# Substitutions in an antibody Fv against a DUF2630 family protein

An arginine projected from a helix of the target, a DUF2630 family protein from Holophagaceae, and met an acidic side chain from each chain of the starting antibody Fv. All structures here, and all judgments that binding rose, fell or held steady, were computed rather than measured.

Target sequence: MPNREDVRTLLDRLETILGRLEASMPVWNDGAALLVQLESTLTRLDRTELRGPQAHTARLEALAAQGRLLERHLSDALQAMERFTSGEA

Starting design: VH: QVQLQQSGAELARPGASVKLSCKASGYDFTSQLMNWVKQRTGQGLEWIGEILPLNGMSYYNEKFKGKATLTADKSSSTAYMQLSSLTSEDSAVYFCTRLPYITGYSYGEKAYWGQGTLVTVSA VL: QAVVTQESALTTSPGETVTLTCRSSTGAITEKSEVNWVQEKPDHLFTGLIGGTSNRLPGVPARFSGSLIGDKAALTITGAQTEDEAIYFCALDTRKPLVFGGGTKLTVL

Co-folded model of the target and the binder:
């Protein structure tokens, strides 16, 4: 099961990938919006007491799963962007 | 106890579609990625894609885009995969599975595989 | 897309240590890549062994271990048993499509 540090590491990687994408790409806007939501949710978990460890664990699992899927989509977009740049030469 | 119960064998004609199901029990279905894997006889495994049942977000192996469509029904804890425009290349056993993540493997949880669904495409 | 290569077959004996390897066509497998190991027995009985390159999953015997060796991922069976005769797949996850290797048929004689 992911812990808070695992999720933090994943979100930091997502921020890095977003920084390498062109902001005009539709995936950038959707990805940035989702990343903001994930960051906010993680921050709320840090600030609030949760009812029982199972609820906290389930929320961290959901954050990690969403972050993982976002990483796949952003990585695809980055690769596609790099192919277009190369193909124009 | 975690179980992934898959639907029964499918016999289909070329050009048709089939929808396979995978009913999950014993864990929080909505918060975990569900993966789908293809195995042709005498061949290795191919990863098809994954879906998060919580919100339906999915990601596909490029080779299966346009071939496979992943969906999930949270109320029945059931994941689905539709295979379209079937050809003989689609004849295989298909598995649903819960695989570990790169950044957040499921500590204290086993990886779980469904029993497989045989799809036979025959003229 | 990457091609993931495994030995097609290996033979060992009960009590022996055997190491199966997993190599990517796109470069060295590093700690930034995650490798899962899965055992297949007849009839389509799949058992997850290792997640995240080195994490033994719950219920998996201690004789199974995962590691990186050089530029490859490895599954080591220390003290192989006859019930370990199976096909072993690695799956490489590099935050792109997850890619399975071709599988290693392990024979225990």
């Amino acid at each position: 099961m992911p812990n808070r540090e695992d999720v933090r590491t994943l979100l930091d990687r997502l921020e890095t990938i977003l920084g390498r994408l062109e902001a005009s790409m539709p995936v950038w806007n959707d990805g940035a919006a989702l990343l903001v939501q994930l960051e906010s949710t993680l921050t709320r978990l840090d600030r609030t007491e949760l009812r029982g460890p199972q609820a906290h664990t389930a929320r961290l699992e959901a954050l990690a799963a969403q972050g993982r899927l976002l990483e796949r989509h952003l990585s695809d977009a980055l690769q596609a962007m790099e192919r277009f740049t190369s193909g124009e030469a | 106890q975690v179980q992934l119960q898959q639907s029964g064998a499918e016999l289909a004609r070329p050009g048709a579609s089939v929808k396979l199901s995978c009913k999950a029990s014993g864990y929080d279905f909505t918060s975990q990625l569900m993966n789908w894997v293809k195995q042709r006889t005498g061949q290795g495994l191919e990863w098809i894609g994954e879906i998060l049942p919580l919100n339906g977000m999915s990601y596909y192996n490029e080779k299966f885009k346009g071939k496979a469509t992943l969906t999930a029904d949270k109320s029945s804890s059931t994941a689905y995969m539709q295979l379209s425009s079937l050809t003989s290349e689609d004849s295989a056993v298909y598995f649903c599975t819960r695989l570990p993540y790169i950044t957040g493997y499921s500590y204290g949880e086993k990886a779980y595989w469904g029993q497989g669904t045989l799809v036979t495409v025959s003229a | 897309q990457a091609v993931v290569t495994q030995e097609s077959a290996l033979t060992t004996s009960p009590g022996e240590t055997v190491t199966l390897t997993c190599r990517s066509s796109t470069g060295a497998i590093t700690e930034k890549s995650e490798v899962n190991w899965v055992q297949e027995k007849p009839d389509h009985l799949f058992t997850g062994l290792i997640g995240g390159t080195s994490n033994r999953l719950p219920g998996v015997p201690a004789r199974f271990s995962g590691s990186l060796i050089g530029d490859k991922a490895a599954l080591t069976i220390t003290g192989a048993q006859t019930e370990d005769e199976a096909i072993y797949f690695c799956a490489l996850d590099t935050r792109k499509p997850l890619v399975f290797g071709g599988g290693t048929k392990l024979t225990v004689l």

That arginine was target R72, on a helical face with small and hydrophobic residues (A62, A65, L69) amid charged ones (E61, R68, E71, D76). Binder residues are marked HC for heavy chain or LC for light chain, and unmarked residues are the target's. Numbering is sequential along each chain.

## Round 1: HC E50Q and HC M57F

Both substitutions fell in CDR-H2. HC E50 had touched L69 and formed a salt bridge with R72, while HC M57 had lain against L34, L69 and L70. When assessed, the variant was predicted to underperform the starting design, which remained the incumbent.

The glutamine hydrogen-bonded to R72, and the phenylalanine kept the leucine contacts and added H73. Either the lost charge or the rigid ring could have been responsible.

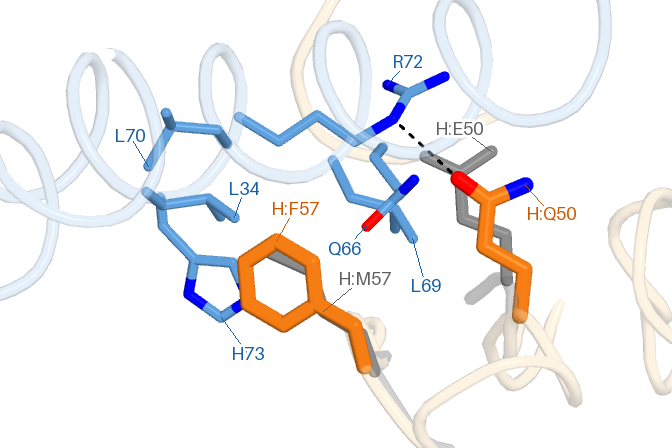
HC M57F and HC E50Q near target L34, L69, L70, R72 and H73, with old side chains gray, new ones orange and target residues blue. Each close-up shows one of several predicted models, with close polar atoms joined by dashes; only those that persist from model to model count as bonds in the text.

## Round 2: HC M57L

Leucine replaced HC M57 at the patch formed by L34, L69 and L70. Swapping it in was expected to leave a weaker binder, so methionine stayed.

The leucine only grazed L69, and HC N55 lost its hydrogen bond to Q66, although HC Y105 picked up D6 and L10. A shorter, branched side chain probably could not span the patch.

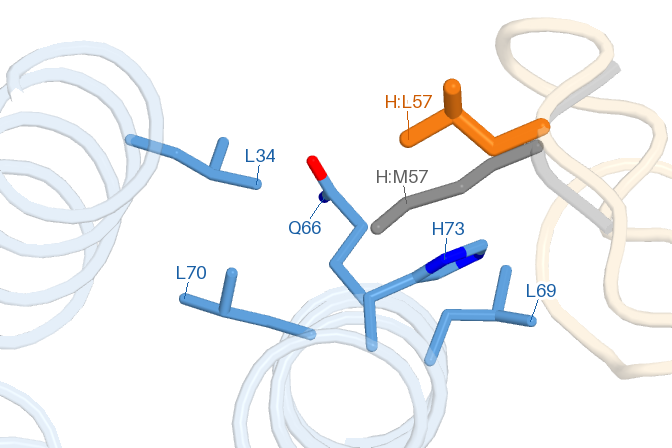
HC M57L with target L34, Q66, L69 and L70.

## Round 3: HC D28T and LC K96R

HC D28, in CDR-H1, had only brushed A58, and LC K96, in CDR-L3, had made a backbone hydrogen bond to R72. As a variant of the incumbent, the threonine and arginine pair was a stronger predicted binder, and it became the new incumbent.

HC T28 remained peripheral. LC R96 kept the backbone bond and settled against S75, D76 and Q79, forming a salt bridge with D76 and a hydrogen bond with Q79. Its guanidinium group offered the likelier explanation, though this round did not separate the substitutions.

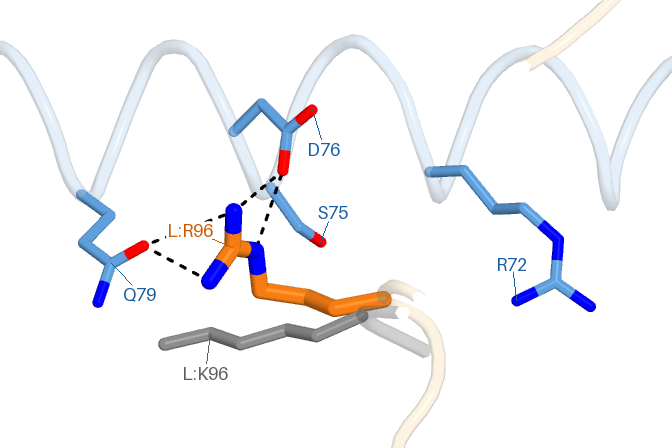
LC K96R with target R72, S75, D76 and Q79.

## Round 4: HC L52I

HC L52, which rested on A65 and Q66 from CDR-H2, became isoleucine. The sequence containing it was predicted to bind far more loosely and was dropped.

No reliable bound arrangement emerged. Moving the branch closer to the backbone may have spoiled a close fit against the helix.

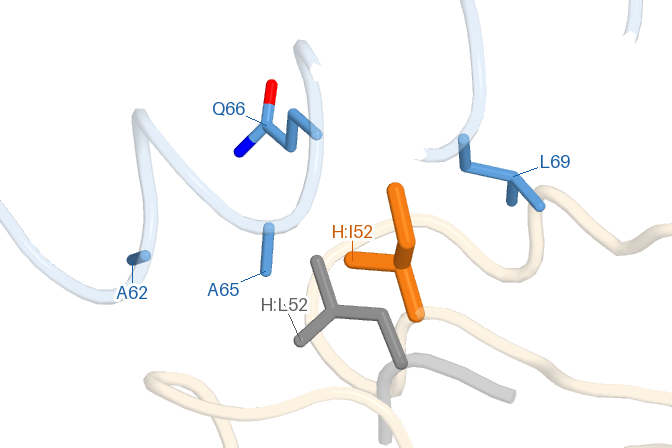
HC L52I with target A62, A65, Q66 and L69.

## Round 5: HC M57F and LC R95K

Phenylalanine again replaced HC M57 at the leucine patch, and lysine replaced LC R95 in CDR-L3. That arginine had touched R13 and formed a salt bridge with E71, close to the like charges of R13 and R68. On assessment, the pair underperformed the incumbent in the predictions and was set aside.

HC F57 again added H73. LC K95 still touched E71 and gained a backbone hydrogen bond to R72, but lost the salt bridge and the packing against R13. Uncompensated repulsion may have hurt, as may the ring.

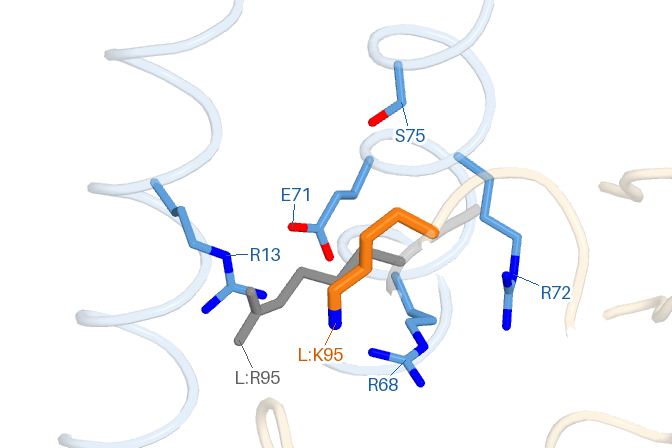
LC R95K with target R13, R68, E71 and R72.

## Round 6: HC S31F

In the incumbent, HC S31 of CDR-H1 sat against A58 and A62 and hydrogen-bonded to E61. Swapping in phenylalanine left a much weaker predicted binder, and serine was retained.

The complex could not be modelled with confidence. The ring removed the hydroxyl and probably needed more room than this close approach to the helix allowed.

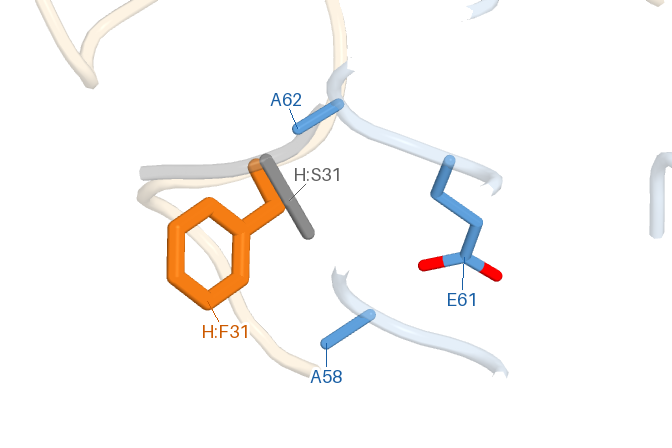
HC S31F with target A58, E61 and A62.

## Round 7: HC E50Q

Glutamine replaced HC E50, which had touched L69 and paired with the charge of R72. As a variant of the incumbent, HC E50Q was computed to be a stronger binder and was carried forward.

It kept both contacts, with a hydrogen bond replacing the salt bridge, and HC Y105 gained contact with D6. With LC D93 already paired to R72, a neutral amide may have been cheaper to bury than another carboxylate. This cast suspicion on HC M57F in round 1, although the background had since changed.

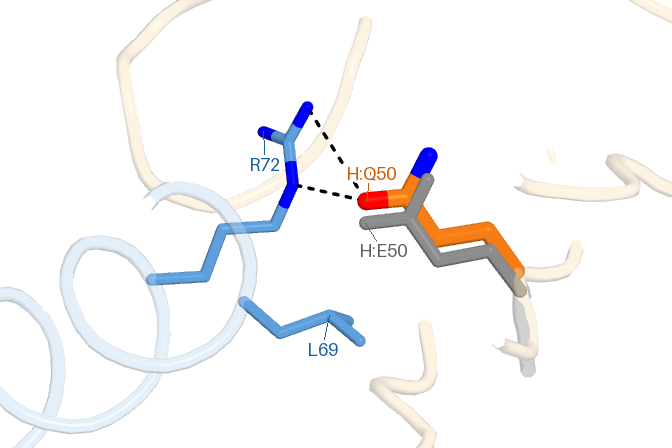
HC E50Q with target L69 and R72.

## Round 8: HC Q32H and HC Y105M

HC Q32, in CDR-H1, had hydrogen-bonded to E61, and HC Y105, in CDR-H3, had covered P2, D6 and A64. The sequence containing histidine and methionine there bound with about the same predicted tightness, so the incumbent stood.

Histidine kept the bond and leaned on E61, while methionine retained P2 and D6 but lost A64. The hydrogen bond from HC S31 moved from E61 to the backbone of A58. Both positions seemed tolerant, unless opposing effects cancelled.

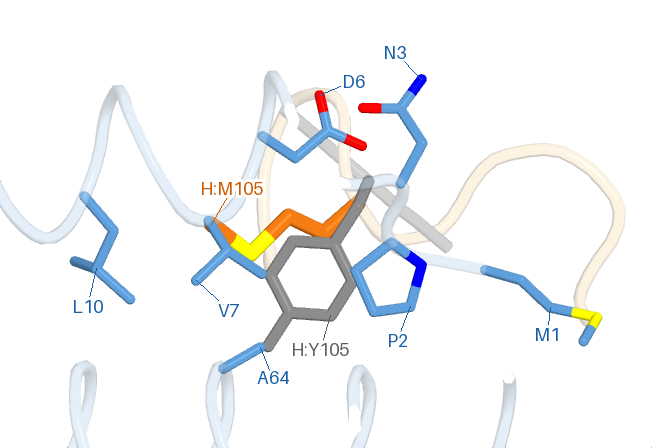
HC Y105M with target P2, D6, L10 and A64.

## Round 9: HC T28D and HC L33Y

Within CDR-H1, HC T28 reverted to aspartate and HC L33 became tyrosine. The threonine had scarcely reached Q54, whereas the leucine had nestled against A65 and L69. When assessed, this binder was predicted to fall far short of the incumbent, and neither substitution was kept.

It had no dependable placement on the target. Crowding by the tyrosine seemed likelier than harm from the peripheral aspartate, but the pair left that open.

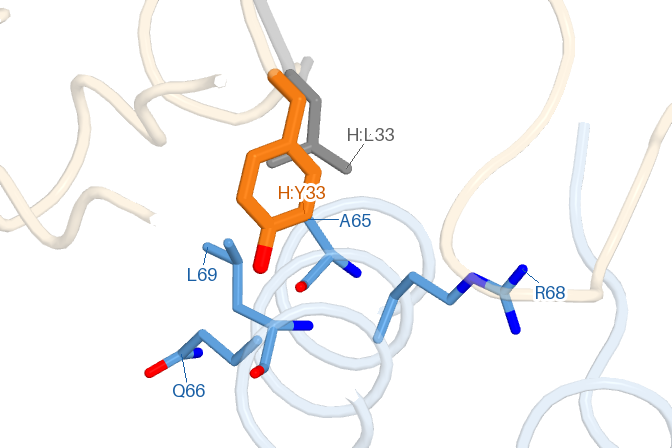
HC L33Y laid onto the earlier design's pose, with target A65, Q66, R68 and L69.

## Round 10: HC Y59K

HC Y59, in CDR-H2, had lain along R72, H73 and D76 and hydrogen-bonded to D76. Swapping in lysine was expected to weaken binding greatly, so tyrosine stayed.

The bound geometry was uncertain. Lysine might in principle have paired with D76, but it gave up the ring's broad surface and brought positive charge near R72, both plausible costs.

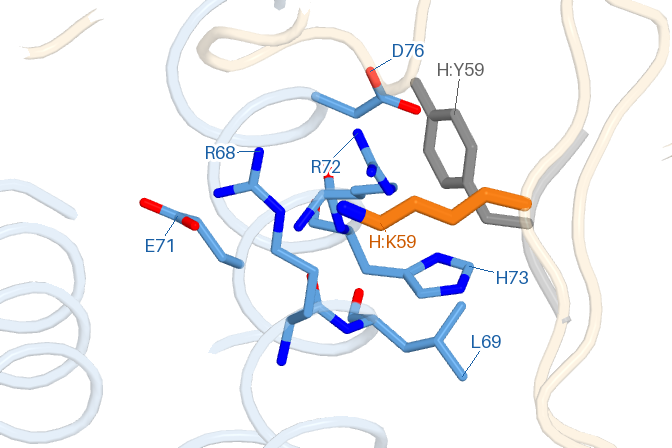
HC Y59K laid onto the earlier design's pose, with target R72, H73 and D76.

## Round 11: HC S106M and LC R95N

Methionine replaced HC S106, a CDR-H3 residue that skimmed M1 and P2, and asparagine replaced LC R95, the salt-bridge partner of E71. As a variant of the incumbent, this was a far weaker predicted binder and was discarded.

No trustworthy complex was available to explain why. Asparagine, short and neutral, could not have kept the salt bridge, but the added methionine bulk may also have mattered.

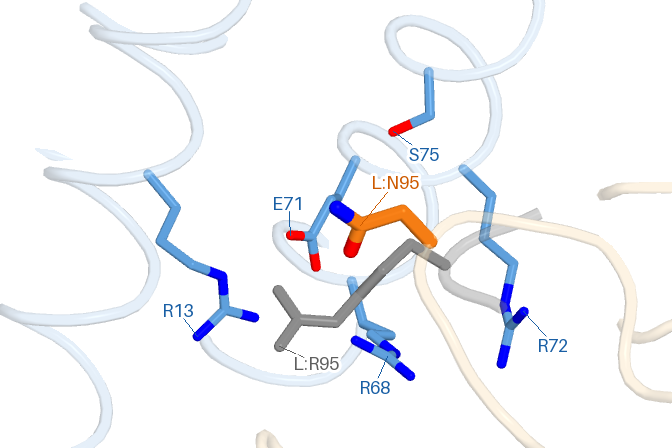
LC R95N with target R13, R68 and E71.

## Round 12: LC R96M

Methionine replaced LC R96, which had touched S75 and made polar bonds to D76 and Q79. The sequence containing it bound more loosely in the model, and arginine was kept.

Methionine preserved the backbone bond to R72 and the packing against S75 and Q79. It lost D76 and the Q79 hydrogen bond, and LC R95 no longer rested on R13. Length apparently supplied only part of what arginine offered.

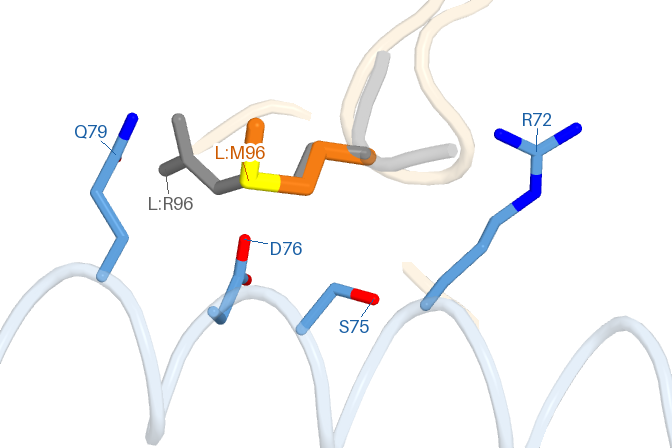
LC R96M with target R72, S75, D76 and Q79.

## Round 13: HC L33F

HC L33, seated against A65 and L69, became phenylalanine. Assessed alone, this substitution was predicted to underperform the incumbent by a wide margin and was not adopted.

As with tyrosine, no convincing complex formed. Since phenylalanine has no hydroxyl, aromatic bulk looked like the shared problem.

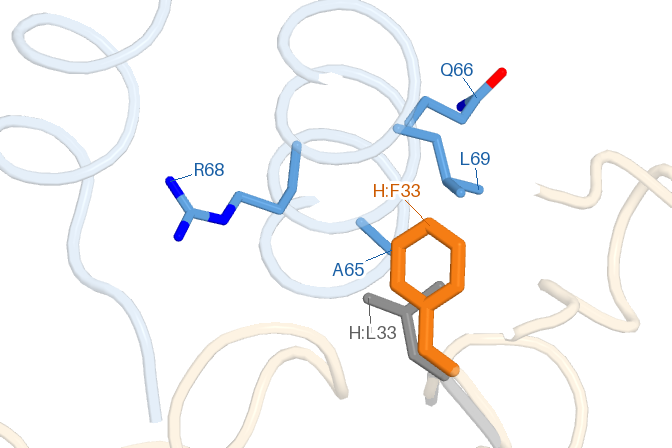
HC L33F laid onto the earlier design's pose, with target A65, Q66, R68 and L69.

## Round 14: LC R96K

LC R96, with its hold on S75, D76 and Q79, reverted to lysine. Swapping it back left a far weaker predicted binder, so the incumbent was unchanged.

Lysine kept the backbone bond to R72 and a hydrogen bond to Q79, but lost the packing and the D76 salt bridge. This supported arginine as the source of the round 3 gain. Neutral methionine had cost less, suggesting that packing mattered and positive charge alone was insufficient.

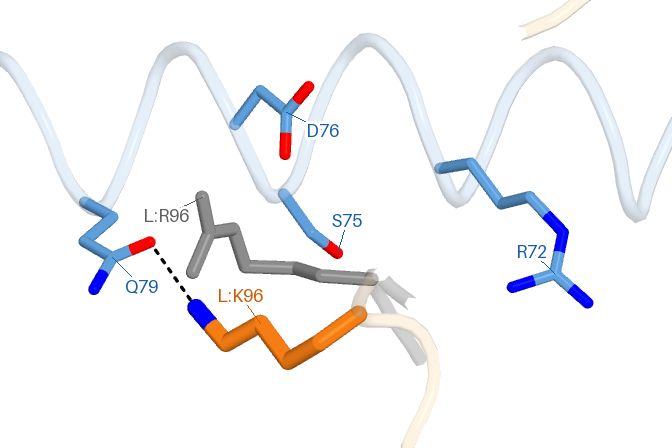
LC R96K with target R72, S75, D76 and Q79.

## Round 15: HC Y59L

Leucine replaced HC Y59 over R72, H73 and D76. As a variant of the incumbent, it was computed to be a much weaker binder and was dropped.

Its position on the target was unresolved. Leucine added no charge, so repulsion could not account for both this result and the lysine one. Loss of the ring and its hydroxyl was the likelier common cause.

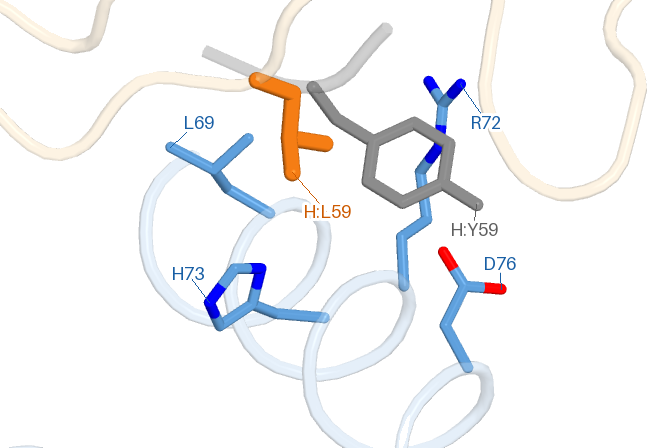
HC Y59L with target L69, R72, H73 and D76.

## Round 16: HC L52M and HC Y59E

Methionine replaced HC L52 beside A65 and Q66, and glutamate replaced HC Y59 beside R72, H73 and D76. The sequence containing both was predicted to bind far more loosely, and neither was retained.

No contacts could be assigned reliably. Losing the tyrosine may have sufficed, with possible repulsion from D76 besides, so the methionine's own effect stayed unknown.

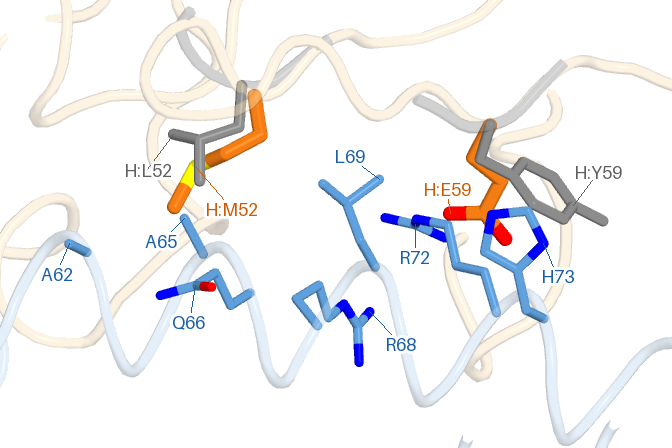
HC L52M and HC Y59E laid onto the earlier design's pose, with target A65, Q66, R72 and H73.

## Round 17: HC Y105L and HC E109P

Both substitutions lay in CDR-H3. HC Y105 had contacted P2, D6 and A64, while HC E109 had touched M1 and sat near the like charge of E61. When assessed, the variant was predicted to perform like the incumbent, which stayed.

Leucine kept only D6, and proline made no lasting target contact. Relief of repulsion may have offset the lost packing, or these contacts may have contributed little.

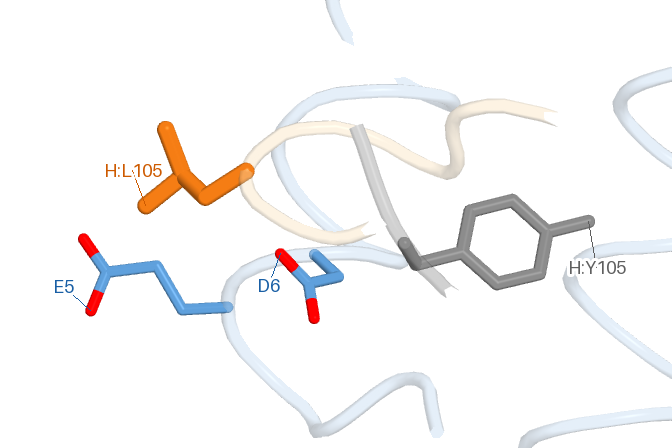
HC Y105L with target E5 and D6, the old binder laid onto the new pose.

## Round 18: LC R95K

Lysine alone replaced LC R95, which had leaned on R13 and formed a salt bridge with E71. Swapping it in was expected to leave a much weaker binder, and arginine remained.

No secure binding mode appeared. Round 5 suggested that lysine kept the repulsion from R13 and R68 without bridging to E71. The penalty had been smaller there, in a different background, and the contacts did not explain the difference.

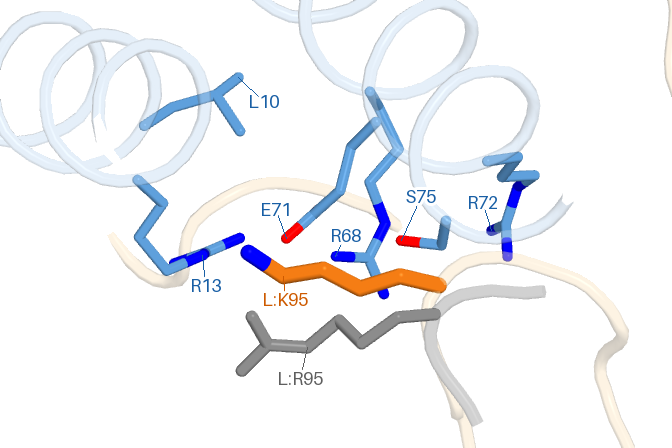
LC R95K laid onto the earlier design's pose, with target R13, R68, E71 and R72.

## The resulting design

The best design was the incumbent from round 7, carrying HC D28T, HC E50Q and LC K96R. It was predicted to bind far better than the start, with moderate confidence in its modelled interface.

Final design: VH: QVQLQQSGAELARPGASVKLSCKASGYTFTSQLMNWVKQRTGQGLEWIGQILPLNGMSYYNEKFKGKATLTADKSSSTAYMQLSSLTSEDSAVYFCTRLPYITGYSYGEKAYWGQGTLVTVSA VL: QAVVTQESALTTSPGETVTLTCRSSTGAITEKSEVNWVQEKPDHLFTGLIGGTSNRLPGVPARFSGSLIGDKAALTITGAQTEDEAIYFCALDTRRPLVFGGGTKLTVL

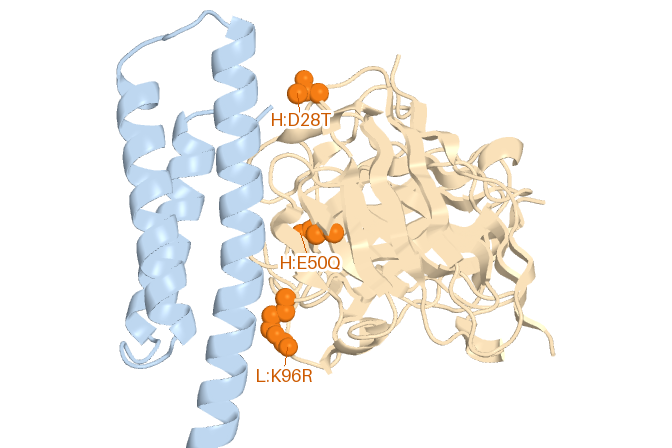
The whole final complex, with the target pale blue, the binder pale orange and the side chains of HC D28T, HC E50Q and LC K96R as orange spheres.

## What the target wanted from a binder

The predictions favored a close fit along the helix from E61 to Q79. That meant a small polar residue at HC 31, leucines at HC 33 and HC 52 around A65, flexible methionine at HC 57 over L69 and L70, and tyrosine at HC 59 across R72, H73 and D76.

Around the target's charges, they favored neutral glutamine at HC 50 beside R72, and arginines at LC 95 and LC 96 for E71 and D76. LC D93 paired with R68 and R72, and LC E34 with R68, though neither was varied. HC 32, HC 105 and HC 109 appeared more permissive, judging only from paired substitutions.

The predictions argued against aromatic bulk at HC 31, HC 33 and probably HC 57, and against giving up the tyrosine at HC 59. They also disfavored several seemingly conservative exchanges: isoleucine at HC 52, leucine at HC 57, and lysine for either CDR-L3 arginine. At those positions, matching hydrophobicity or charge did not appear to be enough without matching shape and reach.